# Reading a Nanobody Interface with SsrA-Binding Protein

An arginine projects from a β-strand of the target, placing a positive charge among tyrosine, isoleucine and leucine neighbors. The target is SsrA-binding protein from an unclassified Candidatus Omnitrophota bacterium, and the binder is a nanobody. All structures here are computed, and every outcome is a prediction drawn from scoring a modeled interface.

Target sequence: MSQNPIATNRKARFNYFISDTFEAGIVLSGTEVKSIREGRVNLQDAYVRILGGEVYVVGMHISPYSHTENILRIDPIQSRKLLLHSQEIGKLAGLISKKGFTCLALSVYFKRGVVKLEIGVGKGKKQHDKRQVLKEKTHQREMKQALKKRPK

Starting nanobody: QVQLQESGGGLVQAGGSLRVSCAASGRTSSTLDVAWFRQAPGKEREFLAAMFWDGGTMMGDSVRGRFTISRDYAKNSVDLQLDGLRPEDTAVYYCAAILGTRVFIKLDEFDYWGQGTQVTVSS

Co-folded model of the target and the binder:
Amino acid sequence: MSQNPIATNRKARFNYFISDTFEAGIVLSGTEVKSIREGRVNLQDAYVRILGGEVYVVGMHISPYSHTENILRIDPIQSRKLLLHSQEIGKLAGLISKKGFTCLALSVYFKRGVVKLEIGVGKGKKQHDKRQVLKEKTHQREMKQALKKRPK
Amino acid sequence: QVQLQESGGGLVQAGGSLRVSCAASGRTSSTLDVAWFRQAPGKEREFLAAMFWDGGTMMGDSVRGRFTISRDYAKNSVDLQLDGLRPEDTAVYYCAAILGTRVFIKLDEFDYWGQGTQVTVSS
Repeated sequence: MSQNPIATNRKARFNYFISDTFEAGIVLSGTEVKSIREGRVNLQDAYVRILGGEVYVVGMHISPYSHTENILRIDPIQSRKLLLHSQEIGKLAGLISKKGFTCLALSVYFKRGVVKLEIGVGKGKKQHDKRQVLKEKTHQREMKQALKKRPK
Repeated sequence: QVQLQESGGGLVQAGGSLRVSCAASGRTSSTLDVAWFRQAPGKEREFLAAMFWDGGTMMGDSVRGRFTISRDYAKNSVDLQLDGLRPEDTAVYYCAAILGTRVFIKLDEFDYWGQGTQVTVSS
């Protein structure tokens, strides 16, 4: 879709089967837009969450554009609201409601002067190394321990 | 089983600040998605902010720029800093939690709730 992205998430495409993609707007400050135009953005750990019908990108890093931003202590990795049509939000929510599915930020680019984010529904590839499987098992054990104290 | 206890409420003058804390017991708060809500008499419960298990955050539109959410690892708590308080911020403030297993959560899906802490802002 986009021909000249400012940044891509190679880690996401290597580790996940991507099934559906969406183009989202992003609520950004003017200085964040300038930083992105200069390529001062990193998507390697960026993913999408939905809470209460609002869609956010989490873990998207945008470096400060100027010393003024450093003085204001603007958080370069703060979560940012994404803009999607309501029908798209519904479709996305349905796709990622299944256990084992997530949504990744895949690329960021300009379209007619406006910053856009390509996001995609992903399922982890089964050929991940054993360390990732062990991390998942450890996390699952912690969740199971939390559930063991259910009243009968 | 997770139990949540809010603290830090009280009476404060308009323009003042308070810090409310949501302490978790039974599990480390870093395994939970935690959200703050408030409810004034006669009004619907309002989402304020969330801290996800992996450190990501979301802020509600009504409190953007005035409230800040953070995690205190020593207290095993998720805290909400309330700055620039106004009389209309008067409410009972609740924290809620769910195990961090999903990236899509409806606001009515939180499993664990605290009893609430009263915040009163006088003119």

Numbering is sequential along each chain and follows no antibody scheme. The arginine, target R49, initially meets binder D33, F52, R102 and V103. Target L51 lies against binder F47, M58, I105, L107 and F110, while the backbone of CDR3, the third binding loop, hydrogen-bonds to target I50 and G52. Each step makes one mutation in the parent, the best design so far.

## Step 1: T101G

Problem: What happens when T101G removes a side chain from CDR3?

Solution: T101G is favored by the calculation and joins the parent. Neither residue touches the target steadily, but the pose shifts and binder D54 stops packing against target Y47. The contacts do not explain the gain; glycine may let the loop bend more comfortably.

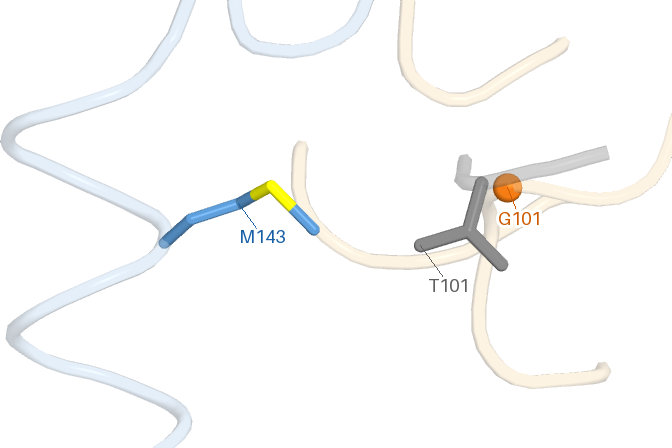
T101G, with the old side chain in gray, the new residue in orange and target M143 in blue. Only one of the repeated predictions is pictured each time, with dashes for its possible hydrogen bonds; a bond that most other predictions lack is treated as absent in the text.

## Step 2: G56D

Problem: How does G56D, which adds a charge to CDR2, fare?

Solution: The variant is far inferior by the score. Glycine only grazes target V58 and S79, and with aspartate no reliable pose emerges. The position may need glycine's small size or backbone freedom.

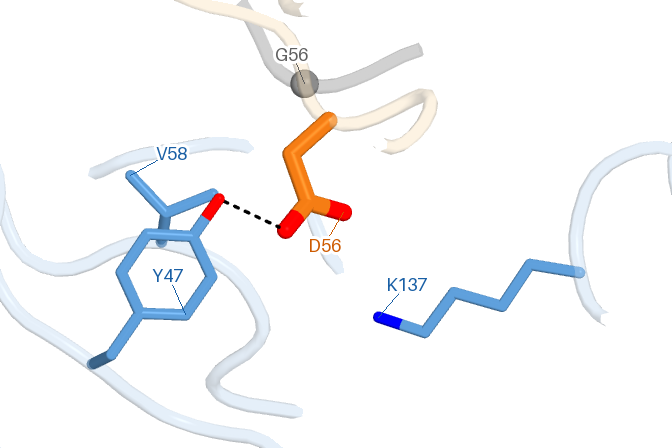
G56D with target Y47, V58 and K137.

## Step 3: F104D

Problem: What follows when F104D trades a CDR3 ring for a short acid?

Solution: The result is a poorer predicted binder. Phenylalanine rests against target I50, A93 and I96, and aspartate loses A93. The pose shifts, breaking binder M59's backbone hydrogen bond to target Y56 and binder V103's packing against target Y47. Aspartate perhaps holds its charge too near the nonpolar patch.

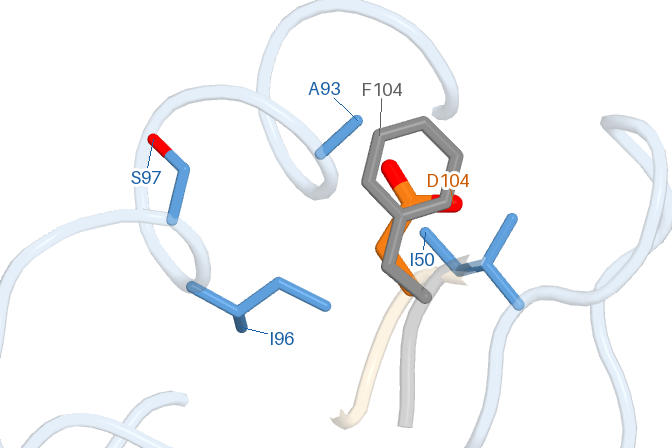
F104D with target I50, A93, I96 and S97.

## Step 4: D54N

Problem: D54N keeps a CDR2 side chain's shape but removes its charge. What is the effect?

Solution: It is computed to be strongly unfavorable. Aspartate hydrogen-bonds to target Y47, whereas the asparagine variant cannot be placed with confidence. Since asparagine can also form hydrogen bonds, the charge probably matters.

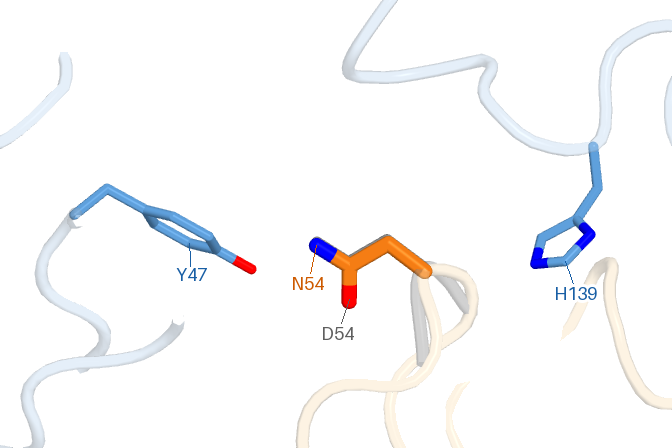
D54N, laid onto the parent's pose, with target Y47 and H139.

## Step 5: F52D

Problem: How does an acid compare with a CDR2 ring in F52D?

Solution: F52D is heavily disfavored by the calculation. Phenylalanine lies against target R49, and aspartate leaves the pose uncertain. Arginine can stack on aromatic rings, and an opposite charge is apparently no substitute here.

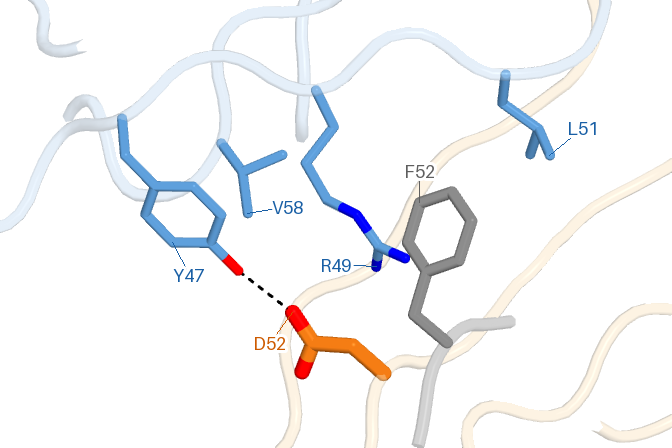
F52D with target Y47, R49, L51 and V58.

## Step 6: F110W

Problem: What does enlarging a CDR3 ring through F110W do?

Solution: It gives a much poorer predicted binder. Phenylalanine touches target L51, but the tryptophan variant finds no dependable arrangement, possibly because the larger ring lacks room.

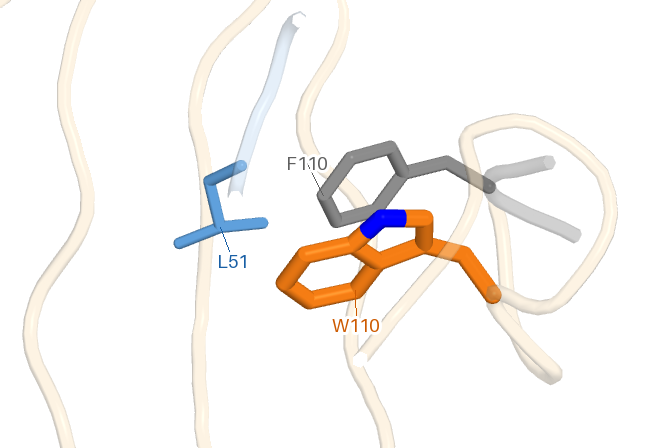
F110W with target L51.

## Step 7: D33E

Problem: D33E lengthens a CDR1 acid by one carbon. How does it rank?

Solution: By the score, it is far inferior. Aspartate forms a salt bridge with target R49, while glutamate yields no trustworthy pose. The charge is unchanged, which suggests that reach and geometry matter.

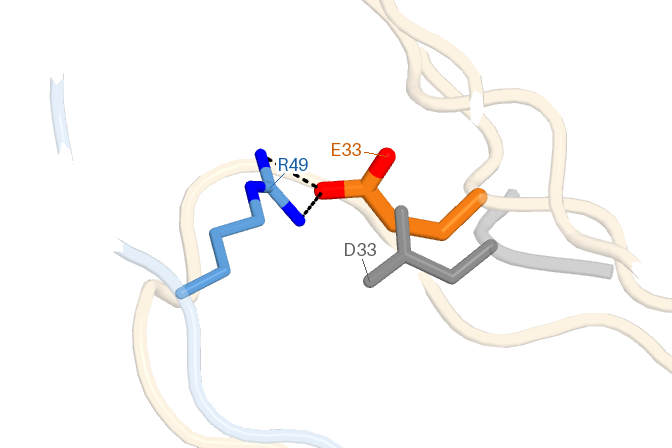
D33E with target R49.

## Step 8: F52Y

Problem: What changes when F52Y adds a hydroxyl to the CDR2 ring?

Solution: The calculation strongly disfavors it. Tyrosine could in principle lie against target R49 as phenylalanine does, yet the complex is not confidently modeled. The hydroxyl may be hard to accommodate.

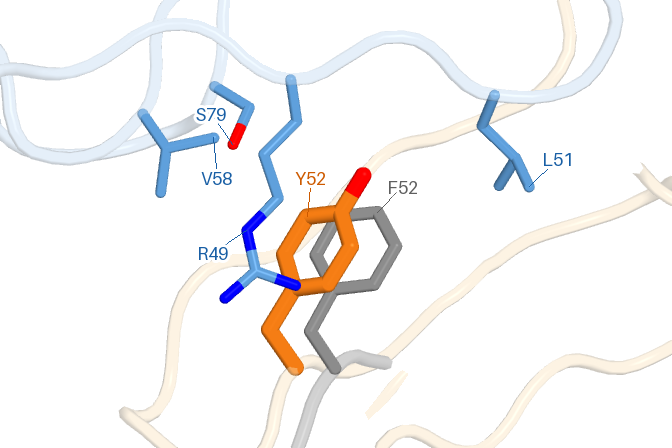
F52Y with target R49, L51, V58 and S79.

## Step 9: F52K

Problem: How does a flexible, positive side chain, F52K, do at the same position?

Solution: This variant is a far poorer predicted binder. The ring that meets target R49 is gone, and no convincing pose remains. Repulsion between lysine and arginine may add to the cost.

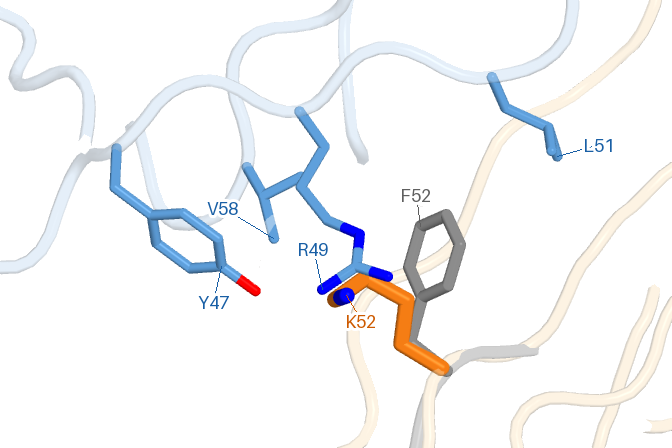
F52K, laid onto the parent's pose, with target Y47, R49, L51 and V58.

## Step 10: M58I

Problem: M58I puts a branched side chain in place of a flexible one in CDR2. What results?

Solution: M58I is superior by the score and is carried forward. Like methionine, isoleucine sits against target L51 and Y56, but the pose shifts. Binder D54 gains a salt bridge to target R49, and binder V103 leaves target Y47 to meet R49 and T102. Binder M59 loses its backbone hydrogen bond to target Y56. The stiffer side chain may help by reseating its neighbors.

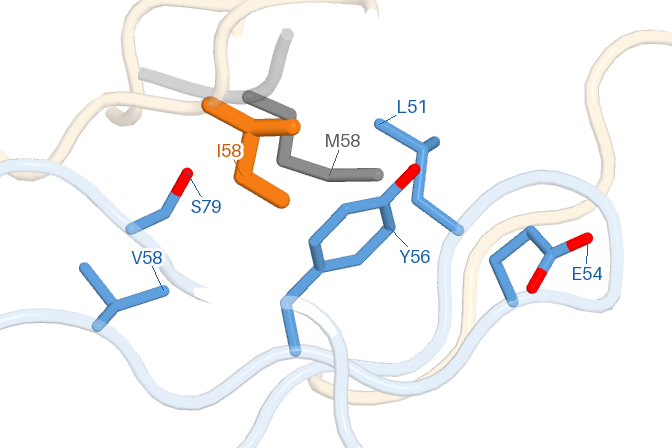
M58I with target L51, E54, Y56, V58 and S79.

## Step 11: F104E

Problem: What happens when F104E replaces the CDR3 ring with a longer acid than aspartate?

Solution: The mutation is computed to be favorable and enters the parent. Glutamate keeps the packing against target I50 but gives up A93 and I96, and binder V103 stops touching target R49. These losses do not account for the gain. Unlike aspartate, glutamate may carry its charge out toward solvent, although the two are tested in different parents.

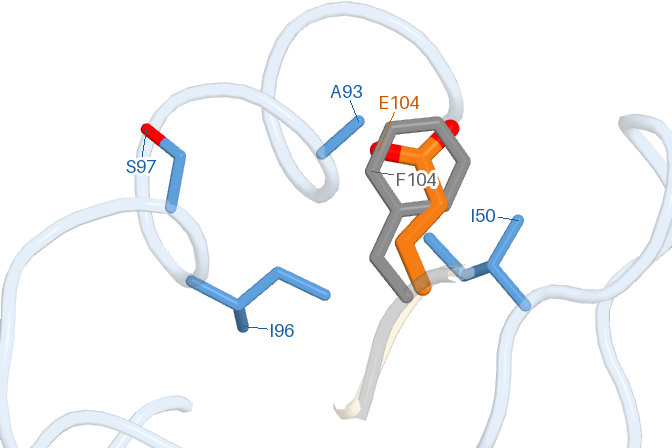
F104E with target I50, A93, I96 and S97.

## Step 12: L107T

Problem: How does a smaller, more polar CDR3 residue, L107T, compare?

Solution: L107T is inferior by the score. Leucine covers target L51 and G52, whereas threonine only brushes G52. Lost hydrophobic packing is the likely cause.

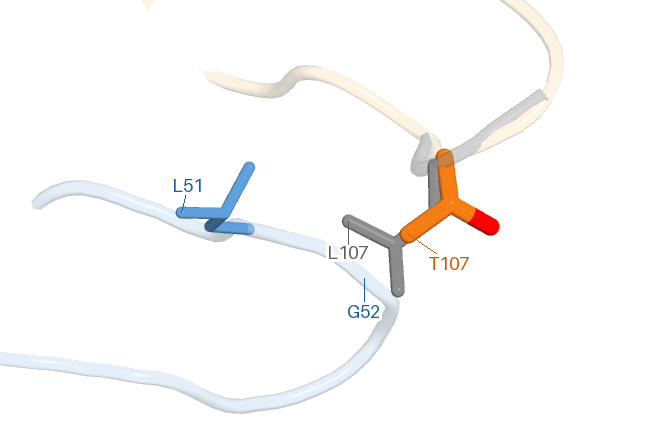
L107T with target L51 and G52.

## Step 13: F52D

Problem: What does F52D do now that the parent carries M58I and F104E?

Solution: It is again strongly disfavored by the calculation. In a shifted pose, aspartate replaces the ring's packing with a salt bridge to target R49 and a hydrogen bond to target Y47. Binder D54 loses those same interactions and pairs with target R131. Binder V103 gains a backbone hydrogen bond to target R49, and binder F110 gains packing against target L51. The new acid seems to take over D54's role while leaving the ring's unfilled.

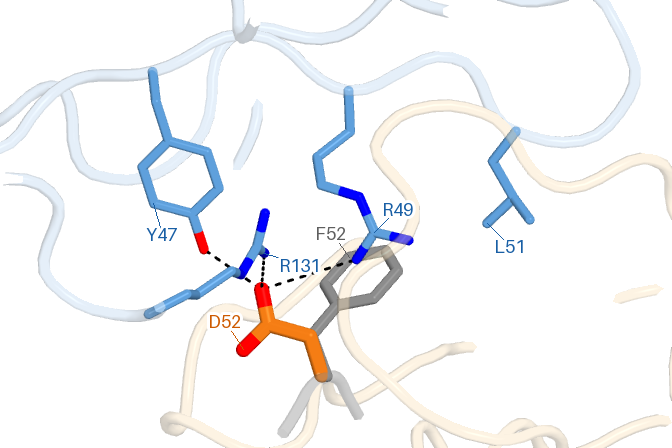
F52D with target Y47, R49, L51 and R131.

## Step 14: E104L

Problem: E104L makes this CDR3 position hydrophobic again. How does it fare?

Solution: The variant is a poorer predicted binder. Glutamate touches only target I50, while leucine also reaches A93 and I96 as the pose shifts. The added packing leaves the decline unexplained.

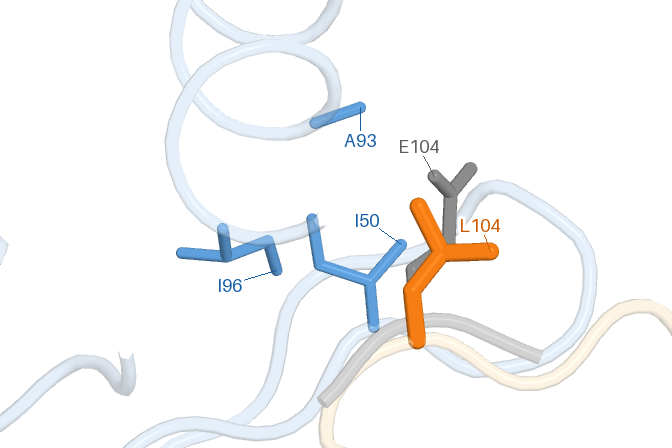
E104L with target I50, A93 and I96.

## Step 15: F52Q

Problem: What is the effect of a neutral amide in CDR2, through F52Q?

Solution: F52Q is computed to be highly unfavorable. Without the ring against target R49, the model settles on no reliable pose. Glutamine is uncharged, so losing the ring itself appears costly.

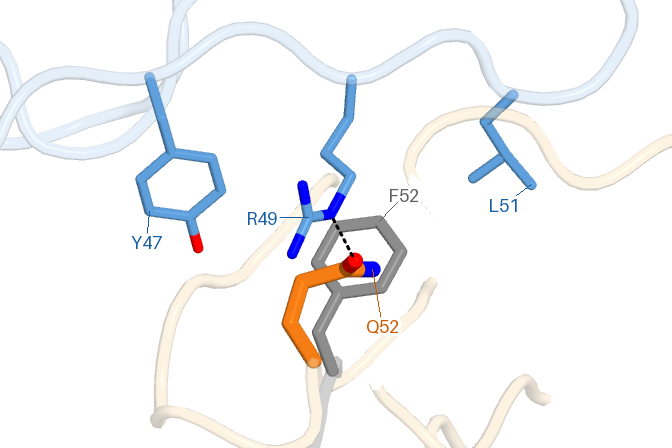
F52Q with target Y47, R49 and L51.

## Step 16: F52Y

Problem: How does F52Y rank in the current parent?

Solution: It is inferior by the score, though less severely than in step 8. Tyrosine keeps the packing against target R49, but the pose shifts. Binder R102 loses its backbone hydrogen bond to that arginine, while binder V103 gains contact with it. The ring probably preserves part of the fit, with the hydroxyl disturbing the rest.

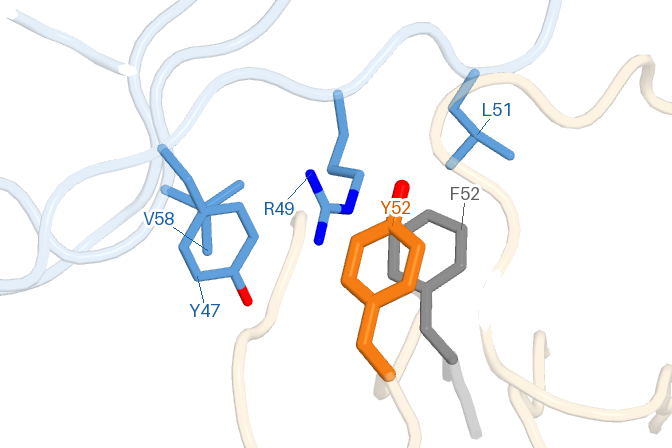
F52Y with target Y47, R49, L51 and V58.

## Step 17: K106L

Problem: What follows when K106L swaps a CDR3 charge for a hydrophobic side chain?

Solution: The calculation disfavors it. Both residues merely skim target G52, so the contacts offer no explanation. Lysine may be better suited to facing solvent.

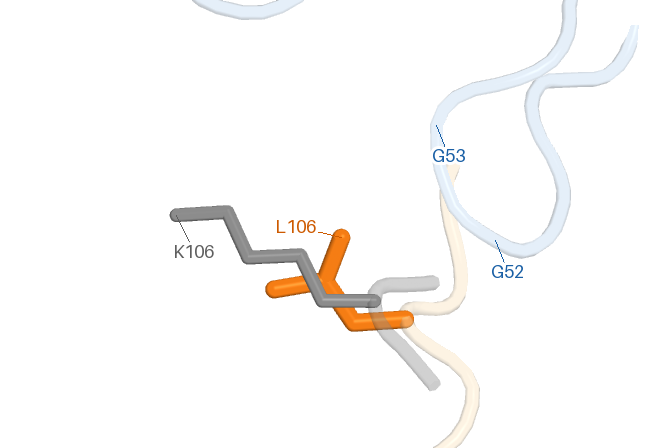
K106L with target G52 and G53.

## What this target wants from a binder

The best design carries T101G, M58I and F104E. It is a far better predicted binder than the start, and its interface is modeled with confidence.

Final nanobody: QVQLQESGGGLVQAGGSLRVSCAASGRTSSTLDVAWFRQAPGKEREFLAAMFWDGGTIMGDSVRGRFTISRDYAKNSVDLQLDGLRPEDTAVYYCAAILGGRVEIKLDEFDYWGQGTQVTVSS

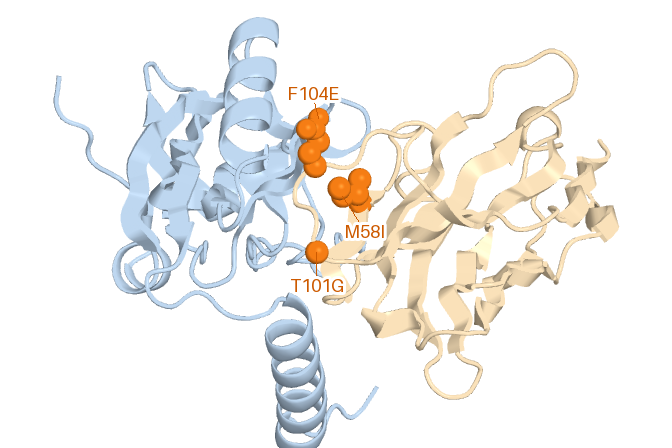
The final complex, with the target in pale blue, the binder in pale orange and side chains that differ from the start as orange spheres.

Around target R49, the predictions favor phenylalanine at binder position 52 and aspartates at 33 and 54, with D54 also hydrogen-bonding to target Y47. Around target L51, they favor hydrophobic cover from binder F47, I58, I105 and L107, with I58 also meeting target Y56.

The backbone of binder R102, V103 and I105 holds CDR3 along target R49, I50 and G52. Elsewhere, binder D61 pairs with target K81, and binder T57 and R64 hydrogen-bond to target S79. The calculation also prefers glycine at binder positions 56 and 101, lysine at 106, and glutamate at 104, even though hydrophobic residues there touch more of the target.

The predictions argue against replacing binder F52, even with tyrosine, and against lengthening D33, neutralizing D54, placing aspartate at 104, making L107 smaller and polar, or enlarging F110. Above all, they favor a precisely fitted ring and short acids around the target's arginine, with nonpolar side chains over the nearby leucine.